Mutating a minibinder against LptE

The target is the LPS-assembly lipoprotein LptE from Gammaproteobacteria.

Target sequence: MMNRRGFLALFVLGVLAGCGFQLRDTEDSMGQLPKDLRIEATDPYSPIVQKITRKLSRQGVRIISANSAPTLKLTLPKVSERVLGPISDTEDQTELALEMTYSLLGQDLINLVTETKVRVNLIYIASSATTSAENQSVAQLRRSLEEDLALQVVSSIRISYKQAVKQTKKSKTN

Starting binder sequence: NEFIKRLLELAKQVKESDDVDDLEMLIYLAMMRVERANVKGMDKMLKEYEKLLKIIREKRRRLRQQ

Here is the predicted structure of the unmutated complex.
């Protein structure tokens, strides 16, 4: 039994060493965000825009209304549905997708990140249902897609902004 | 037909319900299903759905500006 406690201690130390990789994903290696950001959205009260704003704030971005900050432009989300094939006489395997376009403008209307499309999807079984059952199913699907889209949009911004900052520095040094 | 029945049902819910986020998704789905079926009156039904989406977005703004 004593040797098993020593084995577990070594396993725990190995897991803690792996946590450095996770920190690298969030702060050191997986992109960069501006300190201040103005958000311009067609529907600022939509759940997707609210989720994106919250995720950016949690990652240290100060959301302000001043024109001195870079502007993140967010379009209305585009919904798509595609029938993949029948499961039965009354049920279809169906892809439901949510897509959003963003762009990032700096001061003096410099285009830091050109319009970038982000798309998420899920697969569900579409069938005839009562109105109540359909409404409940759609609510769950909507929330799942919106959470995924918000995560992917913020991740895309981090990567694209880091690349844009690199490109700007190269231009200035020439 | 079933497409017109669904349009009228959703129009009623837009008037009577504050579940604007769920209603918006239901309307998008209904529009795509009308378009995929390519039924007679499709363009008119899609225009009516666009009107409902405008009402929903204004309703969302009003509810969340408080």

All structures and outcomes here are computed predictions, and none comes from an experiment.

What do Gln13Leu, Asp21Thr and Tyr28Glu do to the starting binder, our first baseline? Gln13, in helix 1, grazes the target's Asn135. In helix 2, Asp21 rests against the target's Pro47 and Arg142, and Tyr28 against its Val79.

Prediction: The mutant ranks far lower and cannot be placed reliably. Putting a charge beside the greasy Val79 may be costly, though any of the mutations could be responsible.

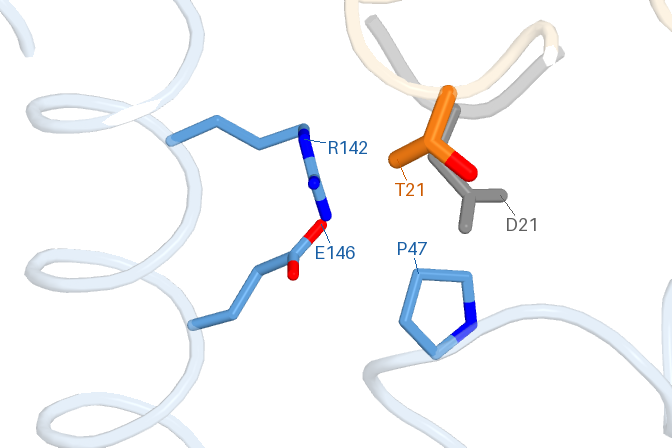
Asp21Thr near the target's Pro47 and Arg142, with the old side chain gray, the new one orange and target residues blue. Dashes in these pictures mark polar contacts in a single prediction; the text counts only contacts that most of the models share.

What if Tyr28Glu comes with Arg57Met instead? Tyr28 covers the target's Val79, while Arg57, in helix 3, only brushes its Asp43 and Leu76.

Prediction: Predicted affinity is far lower, again without a dependable pose. Suspicion falls on the shared Glu28, although it is never tested alone.

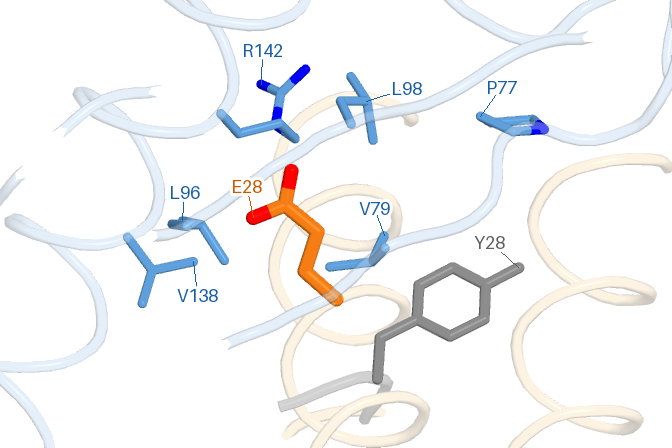
Tyr28Glu near the target's Val79, Leu96 and Leu98.

How do Met25Phe, Leu26Phe and Met32Leu fare in helix 2? Met25 touches the target's Val79, Val138 and Arg142, Leu26 its Asn135 and Val138, and Met32 its Val79, Ser80 and Glu81.

Prediction: These mutations are expected to help, and become part of the baseline. Both rings keep the old contacts, with Phe25 adding the target's Leu96 and Phe26 its Ala139, while Leu32 lets go of Glu81. The binder's Arg6 also reaches the target's Thr130, and its Asp22 gains a salt bridge to Arg143, though some neighboring contacts fade. Larger rings probably cover this hydrophobic patch more fully, but the credit belongs to the set.

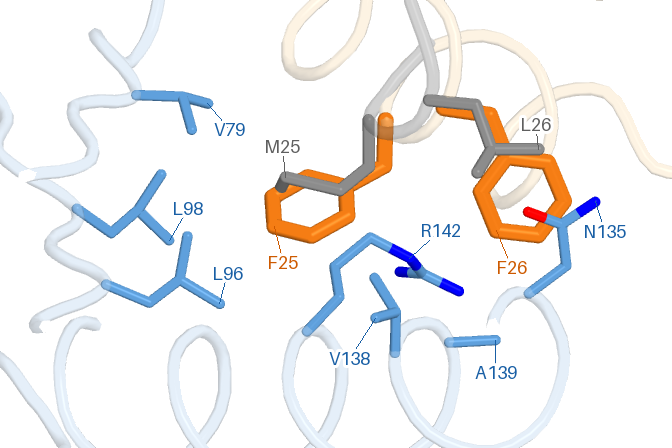
Met25Phe and Leu26Phe among the target's Val79, Leu96, Val138 and Ala139.

What happens with Arg6Thr, Arg60Lys and Arg64Tyr? Arg6 touches the target's Thr130 and hydrogen-bonds to its Asn135. In helix 3, Arg60 forms a salt bridge with the target's Asp43 and lies against Tyr45 and Ser46, while Arg64 leans on Tyr45 and hydrogen-bonds to its backbone.

Prediction: The mutant ranks lower and sits in a different pose. Thr6 and Tyr64 find no lasting partner, and Lys60 merely skims the target's Val79, Ser80 and Glu81. Arginine's reach and hydrogen bonding may help set the binder's orientation.

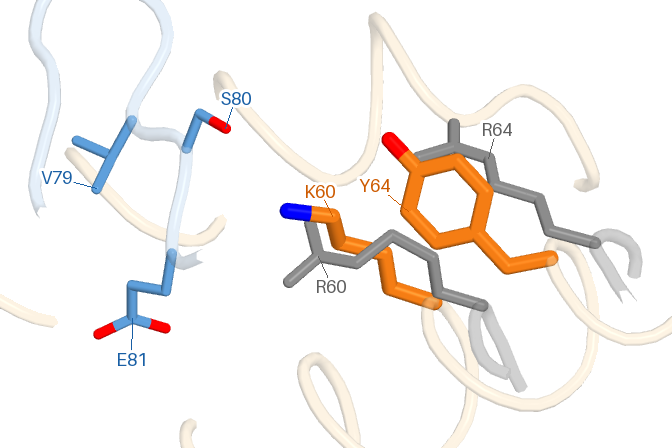
Arg60Lys and Arg64Tyr, shown with the target's Val79, Ser80 and Glu81.

What about Phe25Leu, Arg60Ser and Arg64Ile? Phe25 nestles among the target's Val79, Leu96, Val138 and Arg142, and the arginines hold its loop around Asp43 and Tyr45.

Prediction: This combination is expected to hurt badly, and no clear pose emerges. A smaller central side chain and the loss of polar links to the loop probably weaken both regions at once.

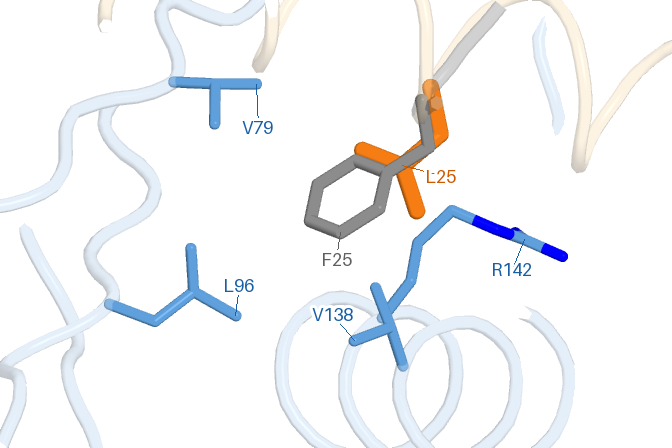
Phe25Leu near the target's Val79, Leu96, Val138 and Arg142.

Where do Phe25Lys, Arg60Gln and Gln65Val lead? Phe25 fills the hydrophobic patch, Arg60 pairs with the target's Asp43, and Gln65, near the binder's end, touches the target's Tyr45.

Prediction: The mutant falls far below the baseline, with its placement uncertain. Lysine would bring positive charge into a greasy site beside the target's Arg142, and neutral glutamine cannot form the salt bridge.

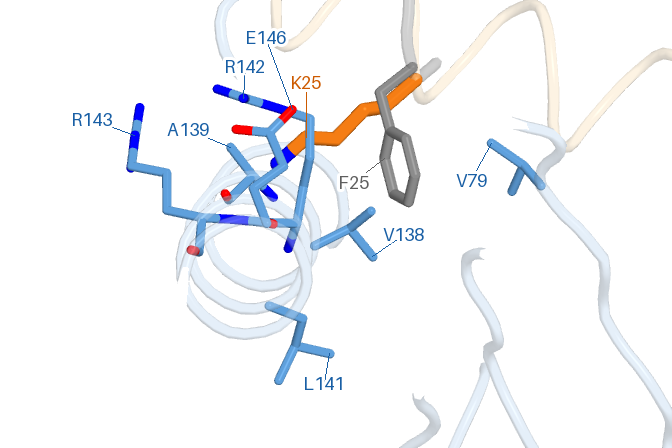
Phe25Lys near the target's Val79, Val138 and Arg142.

What is the effect of Arg6Gln, Leu32Asn and Arg60Met? Leu32 lies on the target's strand at Val79 and Ser80, while Arg6 bonds to its Asn135 and Arg60 to its Asp43.

Prediction: Predicted affinity is much lower, and the binder has no trustworthy pose. Losing the charge at position 60 and the nonpolar side chain at 32 could both contribute.

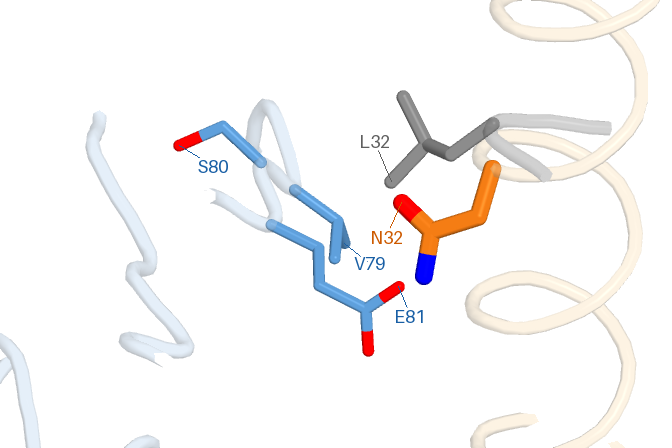
Leu32Asn beside the target's Val79, Ser80 and Glu81.

How does helix 2 respond to Asp21Lys, Leu29His and Arg36Lys? Asp21 touches the target's Pro47 and Leu29 its Val138. Arg36 forms a salt bridge with the target's Glu81 and rests on Val83.

Prediction: It ranks far lower, with no convincing arrangement of the complex. Histidine may be too polar beside Val138, and Lys21 would add positive charge near the target's Arg142.

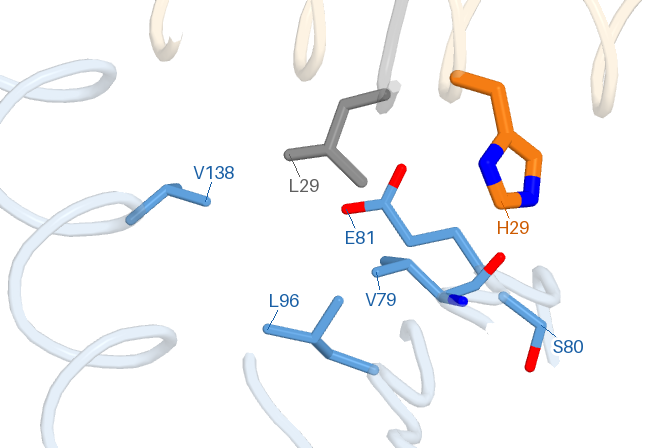
Leu29His near the target's Val79, Leu96 and Val138.

What comes of Glu9Lys, Asp22Glu and Leu32Asn? Glu9 has no regular partner on the target, Asp22 pairs with the target's Arg142 and Arg143, and Leu32 covers its Val79 and Ser80.

Prediction: The set is expected to hurt greatly. Lys9 stays unengaged, and Glu22 touches Ala139 and keeps Arg143 but loses Arg142. Asn32 gives up Val79 while gaining a hydrogen bond to the backbone of Glu81. The binder's Arg6 loses its contacts, and its Arg33 no longer bonds to the target's Tyr124. The new bond and some added packing elsewhere apparently do not repay these losses.

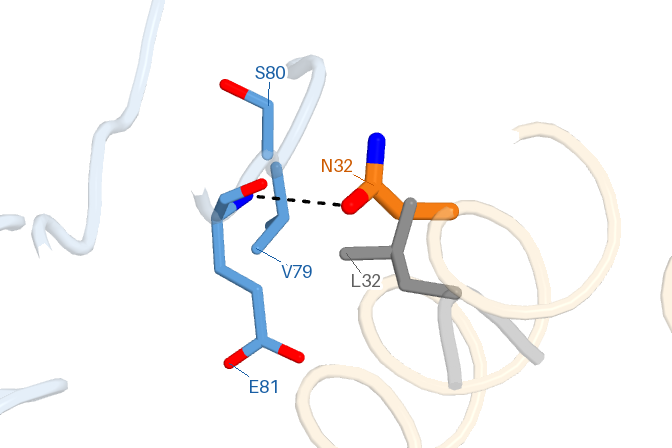
Leu32Asn alongside the target's Val79, Ser80 and Glu81.

What do Leu29Ile and Met42Ala change? Leu29 sits against the target's Val138, while Met42, in helix 3, makes no consistent contact with the target.

Prediction: Predicted affinity is higher, and both mutations join the baseline. Ile29 contacts Leu96 in place of Val138, and Ala42 stays out of the interface. The branched isoleucine may fit the patch better, though an indirect effect of Ala42 is also possible.

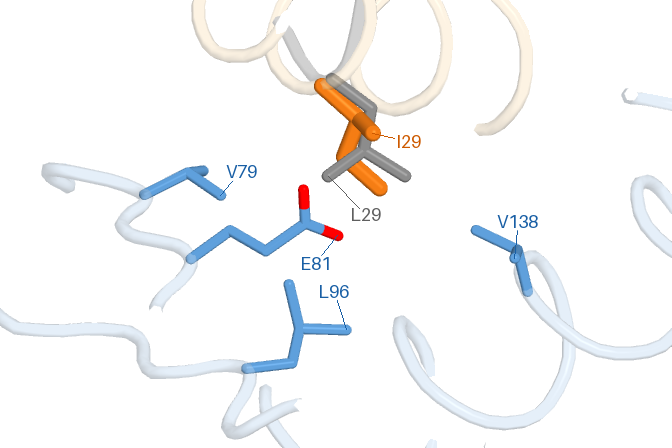
Leu29Ile near the target's Leu96 and Val138.

How do Gln13His, Tyr28Phe and Arg64His compare? Gln13 grazes the target's Asn135, Tyr28 rests on its Val79, and Arg64 lies against Tyr45, bonding to its backbone.

Prediction: The mutant ranks much lower and lacks a reliable pose. Phenylalanine keeps the ring at position 28, so one plausible cause is that the shorter His64 cannot reach the target's backbone. The other mutations may matter too.

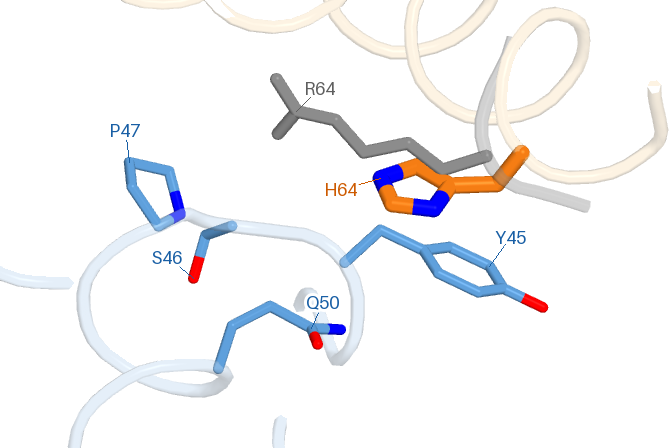
Arg64His near the target's Tyr45, Ser46 and Pro47.

What about Gln13Met with Asp19Ala? Gln13 is only lightly in touch with the target's Asn135, and Asp19, in the loop before helix 2, has no steady partner on the target.

Prediction: The pair is expected to hurt considerably. Neither new residue engages the target, yet the binder's Arg6 loses its bond to Asn135 and its Phe26 comes away from Val138 and Ala139. Direct contacts at the mutated sites do not explain this. Aspartate often stabilizes the start of a helix, so Asp19 may support helix 2.

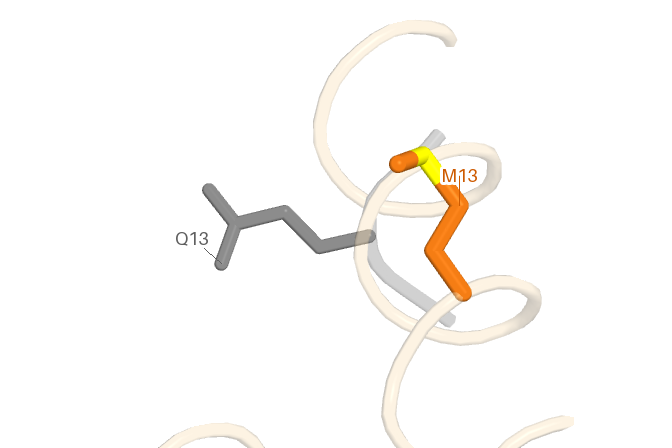
Gln13Met, with no target residue close enough to be drawn.

What follows from Asp22Met, Arg33Val and Gln65Ala? Asp22 pairs with the target's Arg142 and Arg143. Arg33 forms a salt bridge with the target's Glu81 and a hydrogen bond with Tyr124, while Gln65 touches and hydrogen-bonds to its Tyr45.

Prediction: Predicted affinity is far lower, and the pose is unresolved. None of these nonpolar side chains can reproduce the polar links, which likely explains the drop.

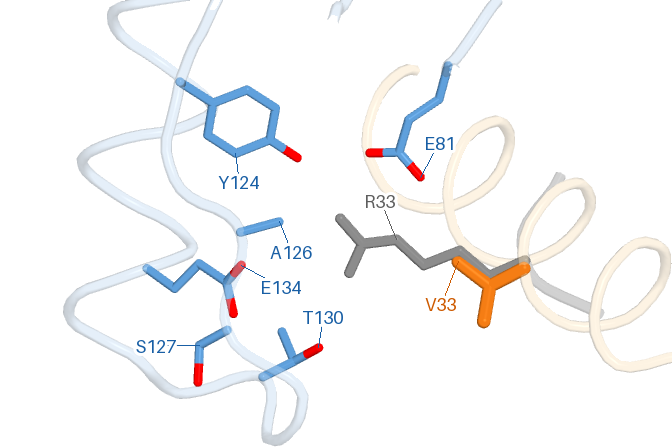
Arg33Val near the target's Glu81, Tyr124 and Glu134.

How does the binder take Asp22Phe, Phe25Ile and Ile29Val? Asp22 faces the target's Arg142 and Arg143, Phe25 spans its hydrophobic patch, and Ile29 meets its Leu96.

Prediction: The result ranks far lower, with no settled placement. Phe22 cannot form salt bridges, and the smaller residues at 25 and 29 probably leave the patch underfilled.

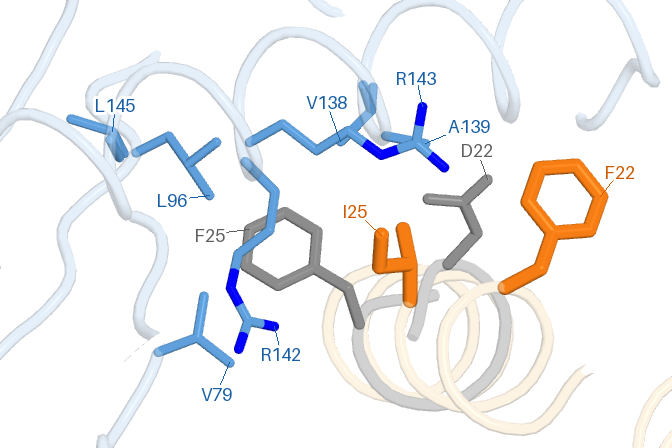
Phe25Ile and Asp22Phe near the target's Val138, Arg142 and Arg143.

What happens with Phe25Arg, Arg33Lys and Arg60Glu? Phe25 lies between the target's Val79, Leu96, Val138 and Arg142. Arg33 links to the target's Glu81 and Tyr124, and Arg60 to its Asp43.

Prediction: A large loss in affinity is expected, and no credible pose appears. Like charges probably repel here, with Arg25 beside the target's Arg142 and Glu60 beside its Asp43.

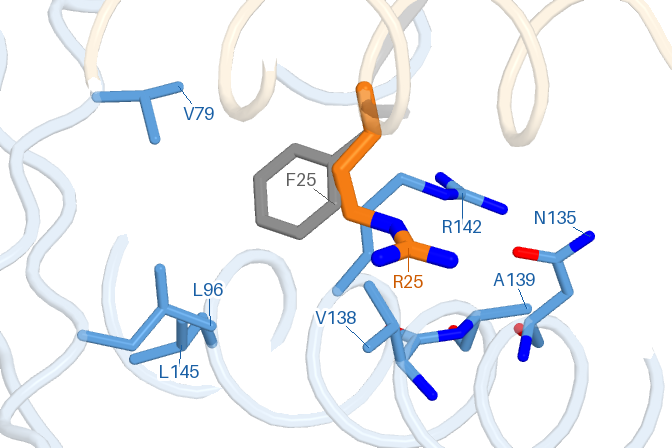
Phe25Arg near the target's Val79, Val138 and Arg142.

What do Gln13Met, Leu23Ile and Ile56Val do together? Gln13 brushes the target's Asn135, while Leu23 in helix 2 and Ile56 in helix 3 have no lasting contact with the target.

Prediction: The mutant ranks higher and becomes the baseline. Met13 still just brushes Asn135, and Ile23 and Val56 stay off the interface. Contacts do not explain the gain, which may come from packing within the binder. Since Met13 is tolerated here, Asp19Ala looks the likelier cause of the earlier drop.

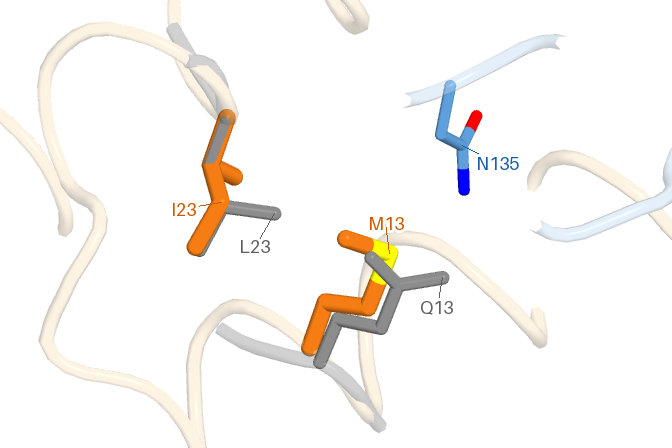
Gln13Met and Leu23Ile, shown with the target's Asn135.

This is the best design overall, ranking far above the start with a confidently predicted interface. It carries Gln13Met, Leu23Ile, Met25Phe, Leu26Phe, Leu29Ile, Met32Leu, Met42Ala and Ile56Val.

Final binder sequence: NEFIKRLLELAKMVKESDDVDDIEFFIYIAMLRVERANVKGADKMLKEYEKLLKIVREKRRRLRQQ

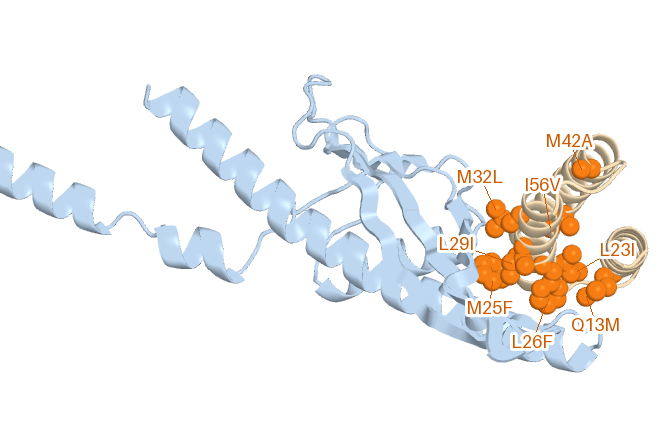
The final complex, with the target pale blue, the binder pale orange and side chains that differ from the start as orange spheres.

The predictions favor a hydrophobic face on helix 2 covering the target's Val79, Leu96, Val138 and Ala139: phenylalanine at binder positions 25 and 26, tyrosine at 28, isoleucine at 29 and leucine at 32. Around it they favor matched charges, with the binder's Asp22 facing Arg142 and Arg143, and its Arg33 and Arg36 facing Glu81. The binder's Arg6 adds a hydrogen bond to Asn135, and its Arg60, Arg61, Arg64 and Gln65 hold the target's loop around Asp43 and Tyr45.

Because mutations always come in groups, the individual preferences are inferences. Still, the predictions argue against putting charged, polar or smaller residues on that hydrophobic face, replacing the interface arginines even with lysine, or removing the binder's Asp22 or Asp19.